# Minibinder substitutions against a GIY-YIG domain protein

The target was a GIY-YIG domain-containing protein from the Patescibacteria group. The site comprised a helical surface, rich in hydrophobic side chains, and the nearby C-terminal segment.

Target sequence: MYFVYFLQSLKNNKVYIGSTEKLPEIRLKEHNEGTNKFTRNNRPLKLVYFEKYFCKQDSTAREKFYKSGFGKMIKKIIIQTINNNAQFQPKADRPMAEVRVLH

Starting 88-residue minibinder: MDDELSLNITLKRSDEDDPDEEIEYRVEVSVRRLDDGRFLYEGKLSDENGKEIHSLRMIFDPELSEDEDQTRKLRLIRLASDLVFSLQ

Folding the sequences together gives this model.
């Protein structure tokens, strides 16, 4: 089992994207122990999102997707939804609330 | 709980070979409750002219305690993510 996960810094709100064969909560603990140079100065971190994959190739491709291009835009929308900042619309009205991603 | 929830995303980027030209895609995802209590998720990825590139459809039969508003929003976002991923 392979995971793609998003960590968000409680200090500065920066988002780190990674992949792992470990459970994401175990990987989070390792990051908060300060053993990863890319996140050490952004601690403490919280686990905000993850996805499961059966093969490594799929998880690797998905991690890469979220790091650039349109995938980076989708990542921002995921974070907004988790923080209850994304706009969704009720059926009774035509979809009026849009999340726009421009570059 | 609303009978339907939707999310519309417009993605734009400059053409790598022609910086004066812009490439635009639209992602439309929705979920609605069926008469039997199951949820129907539908999504469409289209170009700027409205031509469909990809679509996805799935039905989900949740337990009531597990079908909260946040869960449906995250499933919609995941559906949108899958459609955008299909462009690569």
């Amino acid at each position: 089992m392979y995971f793609v996960y998003f960590l968000q810094s409680l200090k500065n709100n920066k988002v780190y994207i990674g992949s792992t064969e470990k459970l994401p909560e175990i990987r989070l603990k390792e990051h908060n122990e300060g053993t990863n140079k890319f996140t050490r100065n952004n601690r403490p971190l919280k686990l905000v999102y993850f996805e499961k994959y059966f093969c490594k190739q799929d998880s690797t491709a998905r991690e890469k997707f979220y790091k650039s291009g349109f995938g980076k835009m989708i990542k921002k929308i995921i974070i907004q939804t988790i923080n209850n900042n994304a706009q969704f619309q009720p059926k009774a009205d035509r979809p009026m609330a849009e999340v726009r991603v421009l570059h | 709980m609303d009978d339907e929830l939707s999310l519309n995303i417009t993605l734009k980027r400059s053409d790598e070979d022609d910086p004066d030209e812009e490439i635009e895609y639209r992602v439309e995802v929705s979920v609605r409750r069926l008469d039997d209590g199951r949820f129907l998720y539908e999504g469409k990825l289209s170009d700027e002219n409205g031509k469909e590139i990809h679509s996805l459809r799935m039905i989900f039969d949740p337990e009531l305690s597990e079908d909260e508003d946040q869960t449906r929003k995250l499933r919609l976002i995941r559906l949108a993510s899958d459609l955008v991923f299909s462009l690569q």

Every structure and binding outcome described here was computed, not measured. Each mutant was made from the best design so far, the current lead, and compared with it.

## 1. K73L/S81L/L87N

In the starting binder's helix, Lys73 lay against target Phe88, Ser81 hydrogen-bonded to target Arg62 and Tyr66, and Leu87 touched target Phe70. The mutant was predicted to bind far less strongly than the current lead.

No reliable complex emerged. Losing the serine hydroxyl may have mattered, but the substitutions were not separated.

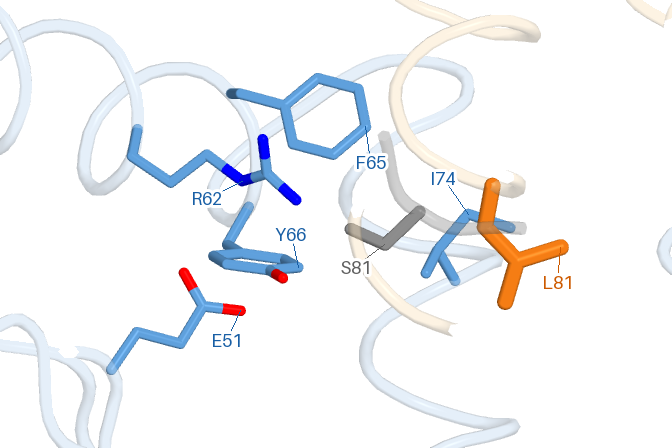
S81L laid onto the earlier pose near target Arg62, Phe65 and Tyr66, with the old side chain gray, the new one orange and target residues blue. Each close-up shows one of several predicted models, with close polar atoms joined by dashes; the text counts only contacts that most of the models share.

## 2. K12R/S14N/Y25I

On the binder's first strand, Lys12 rested on target Leu102 and Ser14 grazed His103; on the second, Tyr25 met target Phe70. In our computational screen, these substitutions were predicted to strengthen binding, and the mutant became the current lead.

Arg12 made only glancing contacts, Asn14 none consistently, and Ile25 stayed on Phe70. Binder Leu11, Arg13 and Ile23 gained packing on target Ile74, Gly69 and Phe70 respectively, while Leu87 loosened from Phe70. Better strand packing may explain the gain, though no single substitution could be credited.

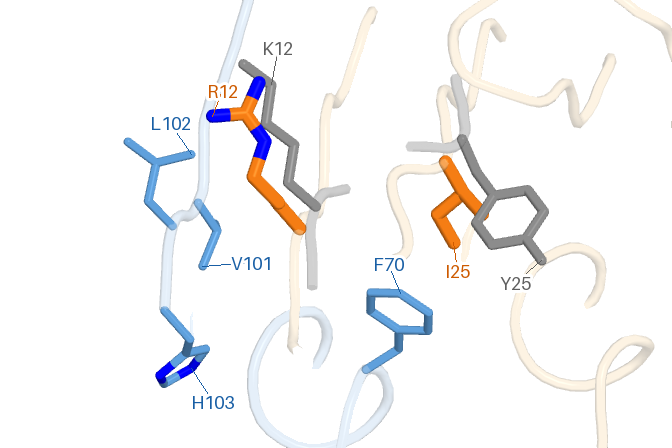
K12R and Y25I with target Phe70, Val101, Leu102 and His103.

## 3. L87Y

Leu87, in the binder's helix, now only brushed target Phe70. The thing to know about L87Y is that it left the predicted interaction about as strong, so it was not kept.

Tyr87 packed on Phe70 and the pose shifted. Extra aromatic contact here apparently brought no net benefit.

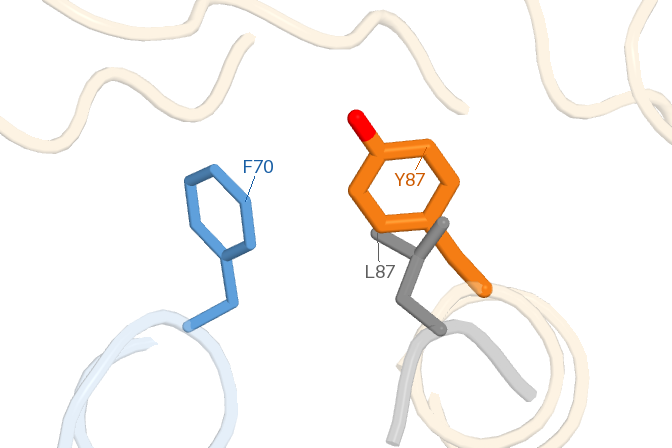
L87Y beside target Phe70.

## 4. L5M/L11E/I77N

Binder Leu5 grazed target Phe88 and Gln89, Leu11 nestled against target Phe70, Met73 and Ile74, and helix residue Ile77 met target Ile78 and Thr81. The prediction flagged this mutant as probably far looser than the current lead.

Its placement was uncertain. A charge at 11 and an amide at 77 plausibly suited their hydrophobic surroundings poorly, since burying polar groups costs them their water.

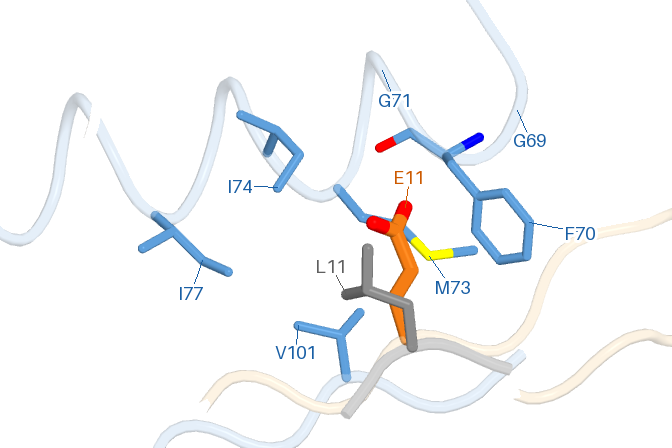
L11E laid onto the earlier pose near target Phe70, Met73 and Ile74.

## 5. I25M

Ile25, on the binder's second strand, sat against target Phe70. In the I25M mutant, predicted recognition of the target was poorer than in the current lead.

Met25 still reached Phe70, so contacts did not explain the loss. Isoleucine, branched at its β-carbon, may support the strand better than flexible methionine.

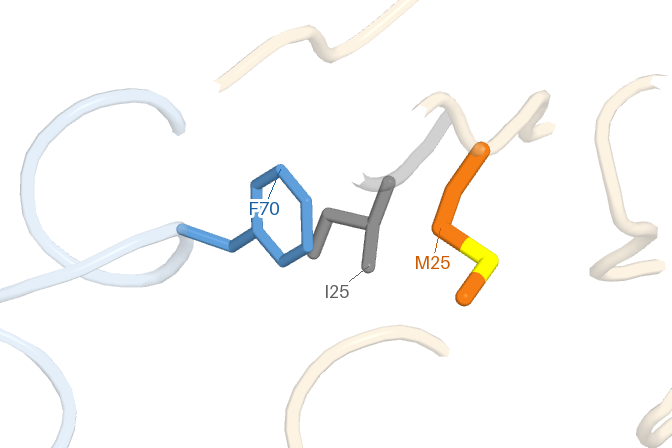
I25M beside target Phe70.

## 6. E4S/L5M/R13P

On the binder's first strand, Glu4 skimmed target Pro90 and Lys91, Leu5 skimmed Phe88 and Gln89, and Arg13 lay across Gly69, Phe70 and Met73. As modelled, this mutant seemed to bind less strongly than the current lead.

None of the new residues held a lasting contact, the pose moved, and binder Leu11 left target Ile74. Proline, lacking a backbone NH, may have disturbed the strand, although it was never tested alone.

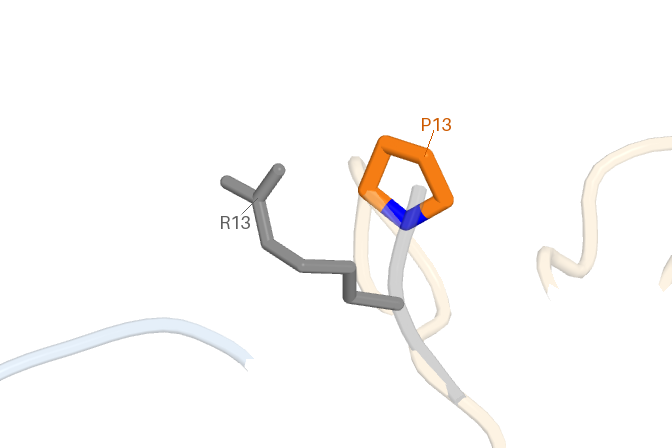
R13P with the old binder laid onto the new pose, and no target residue close enough to draw.

## 7. N8L

Asn8, on the binder's first strand, made a backbone hydrogen bond with target Ala97. Our screen predicted that N8L would strengthen binding, and it was carried into the current lead.

The pose shifted and the strand pairing changed: Leu8 bonded to the backbone of target Arg100 and packed on Leu102. Binder Ser6 gained a backbone bond to Leu102, Leu7 met target Val101, and Ile9 traded target Ile77 for Val99. Leucine probably favored this pairing by offering Leu102 a hydrophobic neighbor.

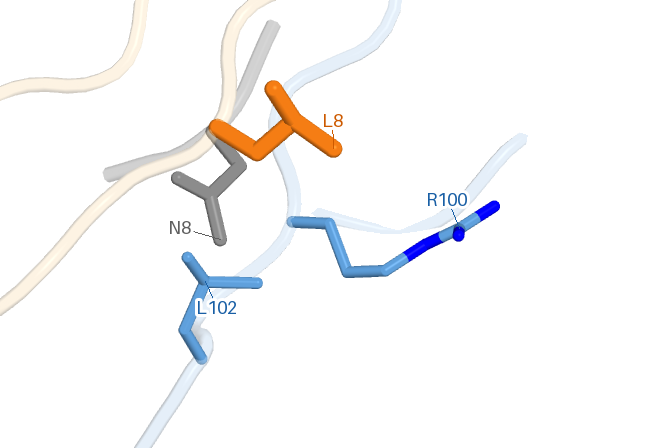
N8L with target Arg100 and Leu102, the old binder laid onto the new pose.

## 8. R13P/Q70L/V84A

Binder Arg13 covered target Gly69 and Phe70. In the binder's helix, Gln70 hydrogen-bonded to the backbone of target Thr81, and Val84 touched target Phe65 and Phe70. Together, the substitutions greatly weakened the modelled interaction.

The complex could not be modelled dependably. Strand distortion, a lost hydrogen bond and reduced hydrophobic bulk could each have contributed.

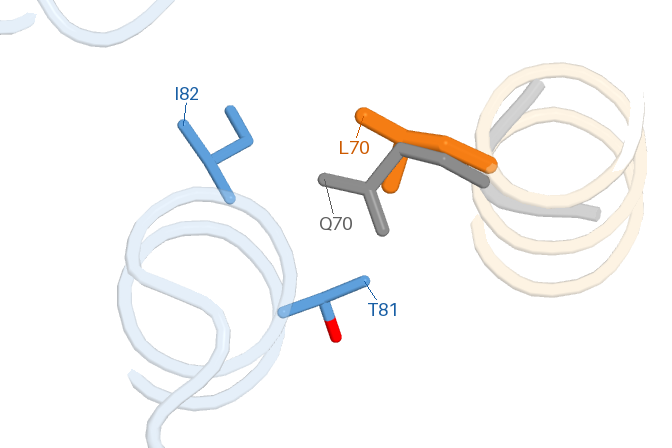
Q70L laid onto the earlier pose near target Thr81 and Ile82.

## 9. R13M

Binder Arg13 leaned on target Gly69 and Phe70. R13M was flagged as probably indistinguishable in predicted binding from the current lead, which stayed in place.

Met13 kept both contacts, suggesting that arginine's long aliphatic portion mattered more here than its charge.

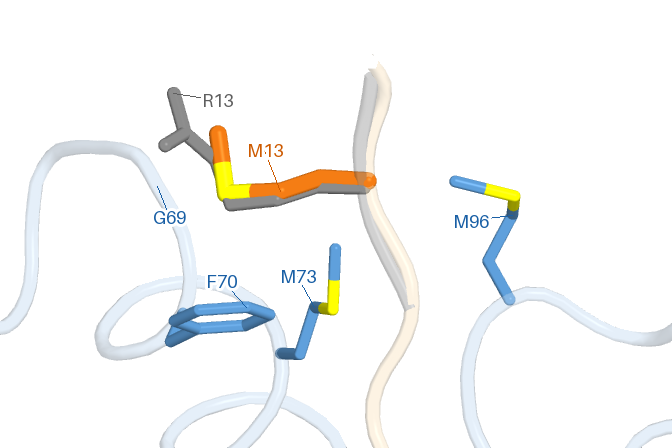
R13M with target Gly69, Phe70, Met73 and Met96.

## 10. L7R/L11F/R13N

Along the binder's first strand, Leu7 contacted target Val99 and Val101; Leu11 contacted Phe70, Met73, Ile74 and Ala97; and Arg13 contacted Gly69 and Phe70. In this mutant, computed recognition was far poorer than in the current lead.

No trustworthy arrangement was found. A charge against the valines, crowding at 11 or a shortened side chain at 13 might have been responsible.

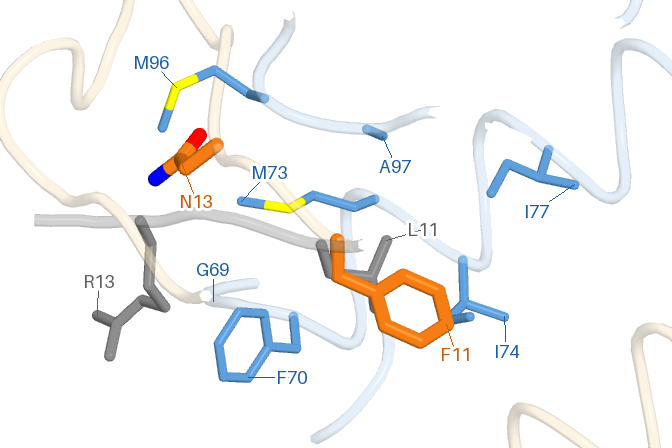
L11F and R13N laid onto the earlier pose near target Gly69, Phe70, Met73 and Ile74.

## 11. L7M/L8R/R13Y

Binder Leu7 lay on target Val99 and Val101, Leu8 paired with Arg100 and touched Leu102, and Arg13 met Gly69 and Phe70. The mutant was predicted to bind less strongly than the current lead.

In a shifted pose, Met7 met target Ile77 and Phe88, Arg8 met Met96, and Tyr13 added Met73 and His103. Binder Ser6 and Thr10 lost their backbone bonds to target Leu102 and Glu98. The disrupted pairing probably outweighed the new contacts.

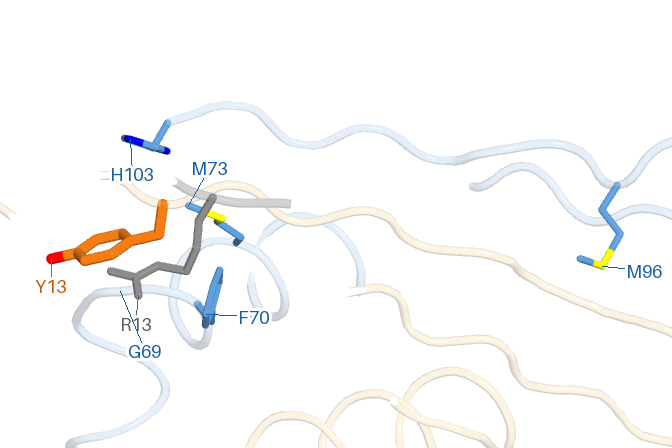
R13Y with target Gly69, Phe70, Met73, Met96 and His103.

## 12. F85Q

Phe85, in the binder's helix, packed against target Ala61, Arg62 and Phe65. In our screen, F85Q was predicted to leave binding about unchanged, and it was not retained.

Gln85 still touched Arg62 and Phe65 and hydrogen-bonded to Arg62. Binder Gln88 gained a bond to target Ser68; binder Ser81 lost its bond to target Tyr66 but touched Ile74; and binder Ile23 left target Phe70. Gains and losses apparently balanced.

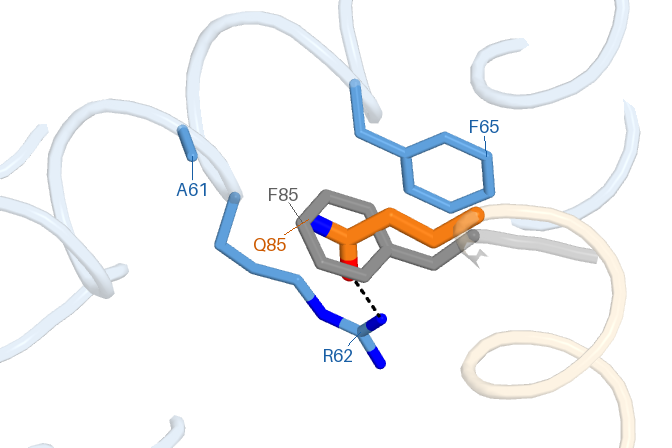
F85Q with target Ala61, Arg62 and Phe65.

## 13. I25V

Binder Ile25 rested on target Phe70. Shortening it to valine left the predicted interaction essentially alone, and isoleucine stayed.

Val25 preserved the contact. Alongside the methionine result, this suggested that β-branching counted for more than length.

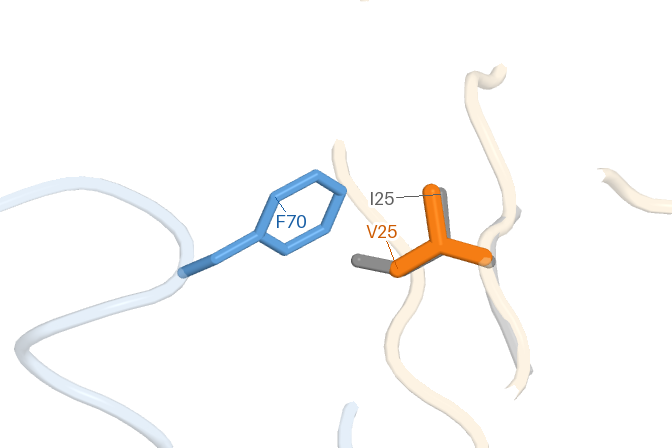
I25V beside target Phe70.

## 14. L74M

Leu74, in the binder's helix, sat on target Thr81 and Ile82. The prediction flagged L74M as probably no tighter or looser than the current lead, and it was not kept.

Met74 additionally reached target Tyr49, while binder Gln70 lost its bond to Thr81, perhaps cancelling the benefit.

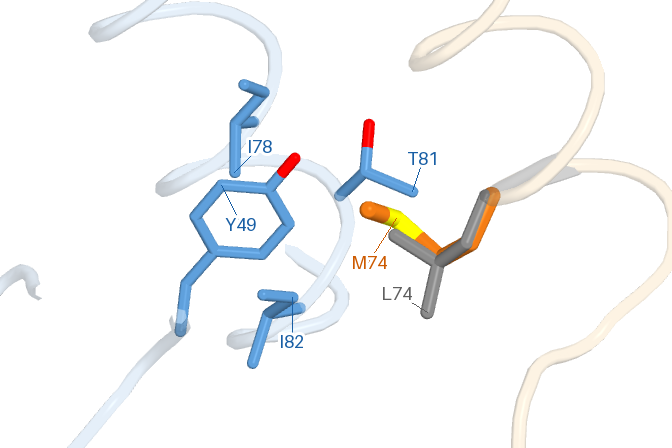
L74M with target Tyr49, Ile78, Thr81 and Ile82.

## 15. L7F

Leu7, on the binder's first strand, fitted against target Val99 and Val101. With L7F, predicted recognition was much poorer than in the current lead.

The model gave no credible placement. Since phenylalanine is also hydrophobic, its larger, rigid ring was the likely problem.

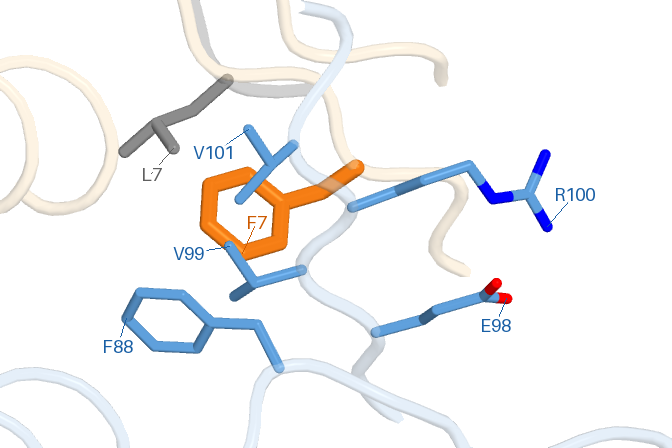
L7F laid onto the earlier pose near target Phe88, Val99 and Val101.

## 16. I23S

Ile23, on the binder's second strand, touched target Phe70. The I23S mutant was expected to bind about as strongly as the current lead, and was not adopted.

Ser23 scarcely reached Phe70, while binder Glu4 gained contact with target His103. Packing from position 23 seemed dispensable.

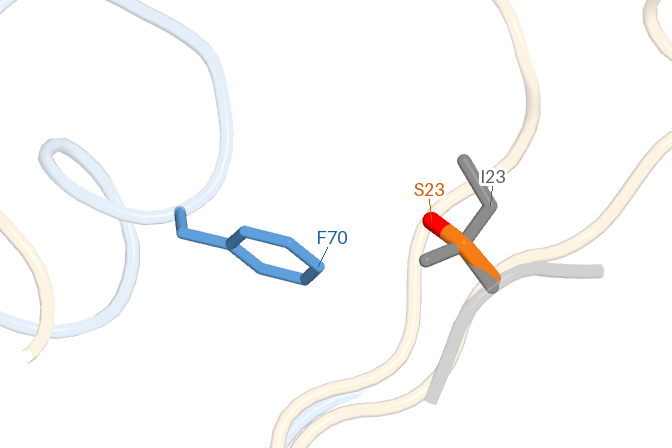
I23S beside target Phe70.

## What this target wants from a binder

The best design carried N8L/K12R/S14N/Y25I and was predicted to bind better than the starting design, with a confidently modelled interface.

Final sequence: MDDELSLLITLRRNDEDDPDEEIEIRVEVSVRRLDDGRFLYEGKLSDENGKEIHSLRMIFDPELSEDEDQTRKLRLIRLASDLVFSLQ

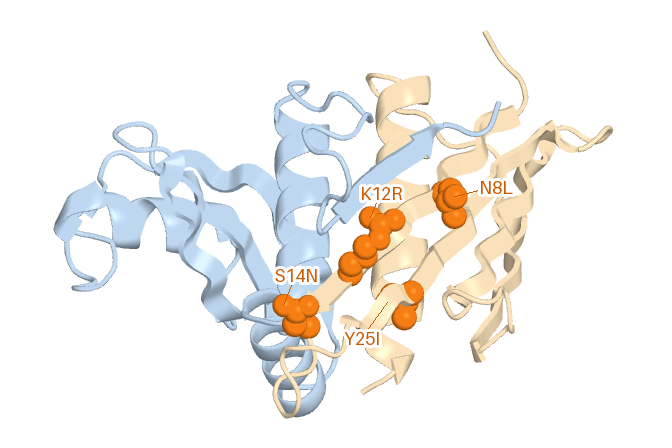
The final complex, with the target pale blue, the binder pale orange and side chains differing from the start as orange spheres.

The predictions favored a binder strand whose residues 6, 8, 10 and 12 paired with the backbone of target Leu102, Arg100, Glu98 and Met96. Leucine suited position 8, beside target Leu102, and position 7, against the target's valines. Around target Phe70, they favored leucine at binder position 11, a long side chain such as arginine or methionine at 13, and isoleucine or valine at 25.

The binder's helix supplied hydrophobic Leu74, Ile77 and Val84, plus Ser81 and Asp82 as polar partners for target Arg62. Binder Arg78 formed a salt bridge with target Glu51, as did binder Glu22 and Glu24 with target Arg94. Of these, only position 74 was varied alone, and it accepted methionine. Binder positions 23, 85 and 87 also tolerated the single substitutions tried.

The predictions most clearly disfavored phenylalanine at 7 and, less sharply, methionine at 25. Proline at 13, polar replacements at 7, 8, 11 or 77, phenylalanine at 11 and leucine at 81 appeared only in combinations predicted to bind worse, so those warnings remained tentative.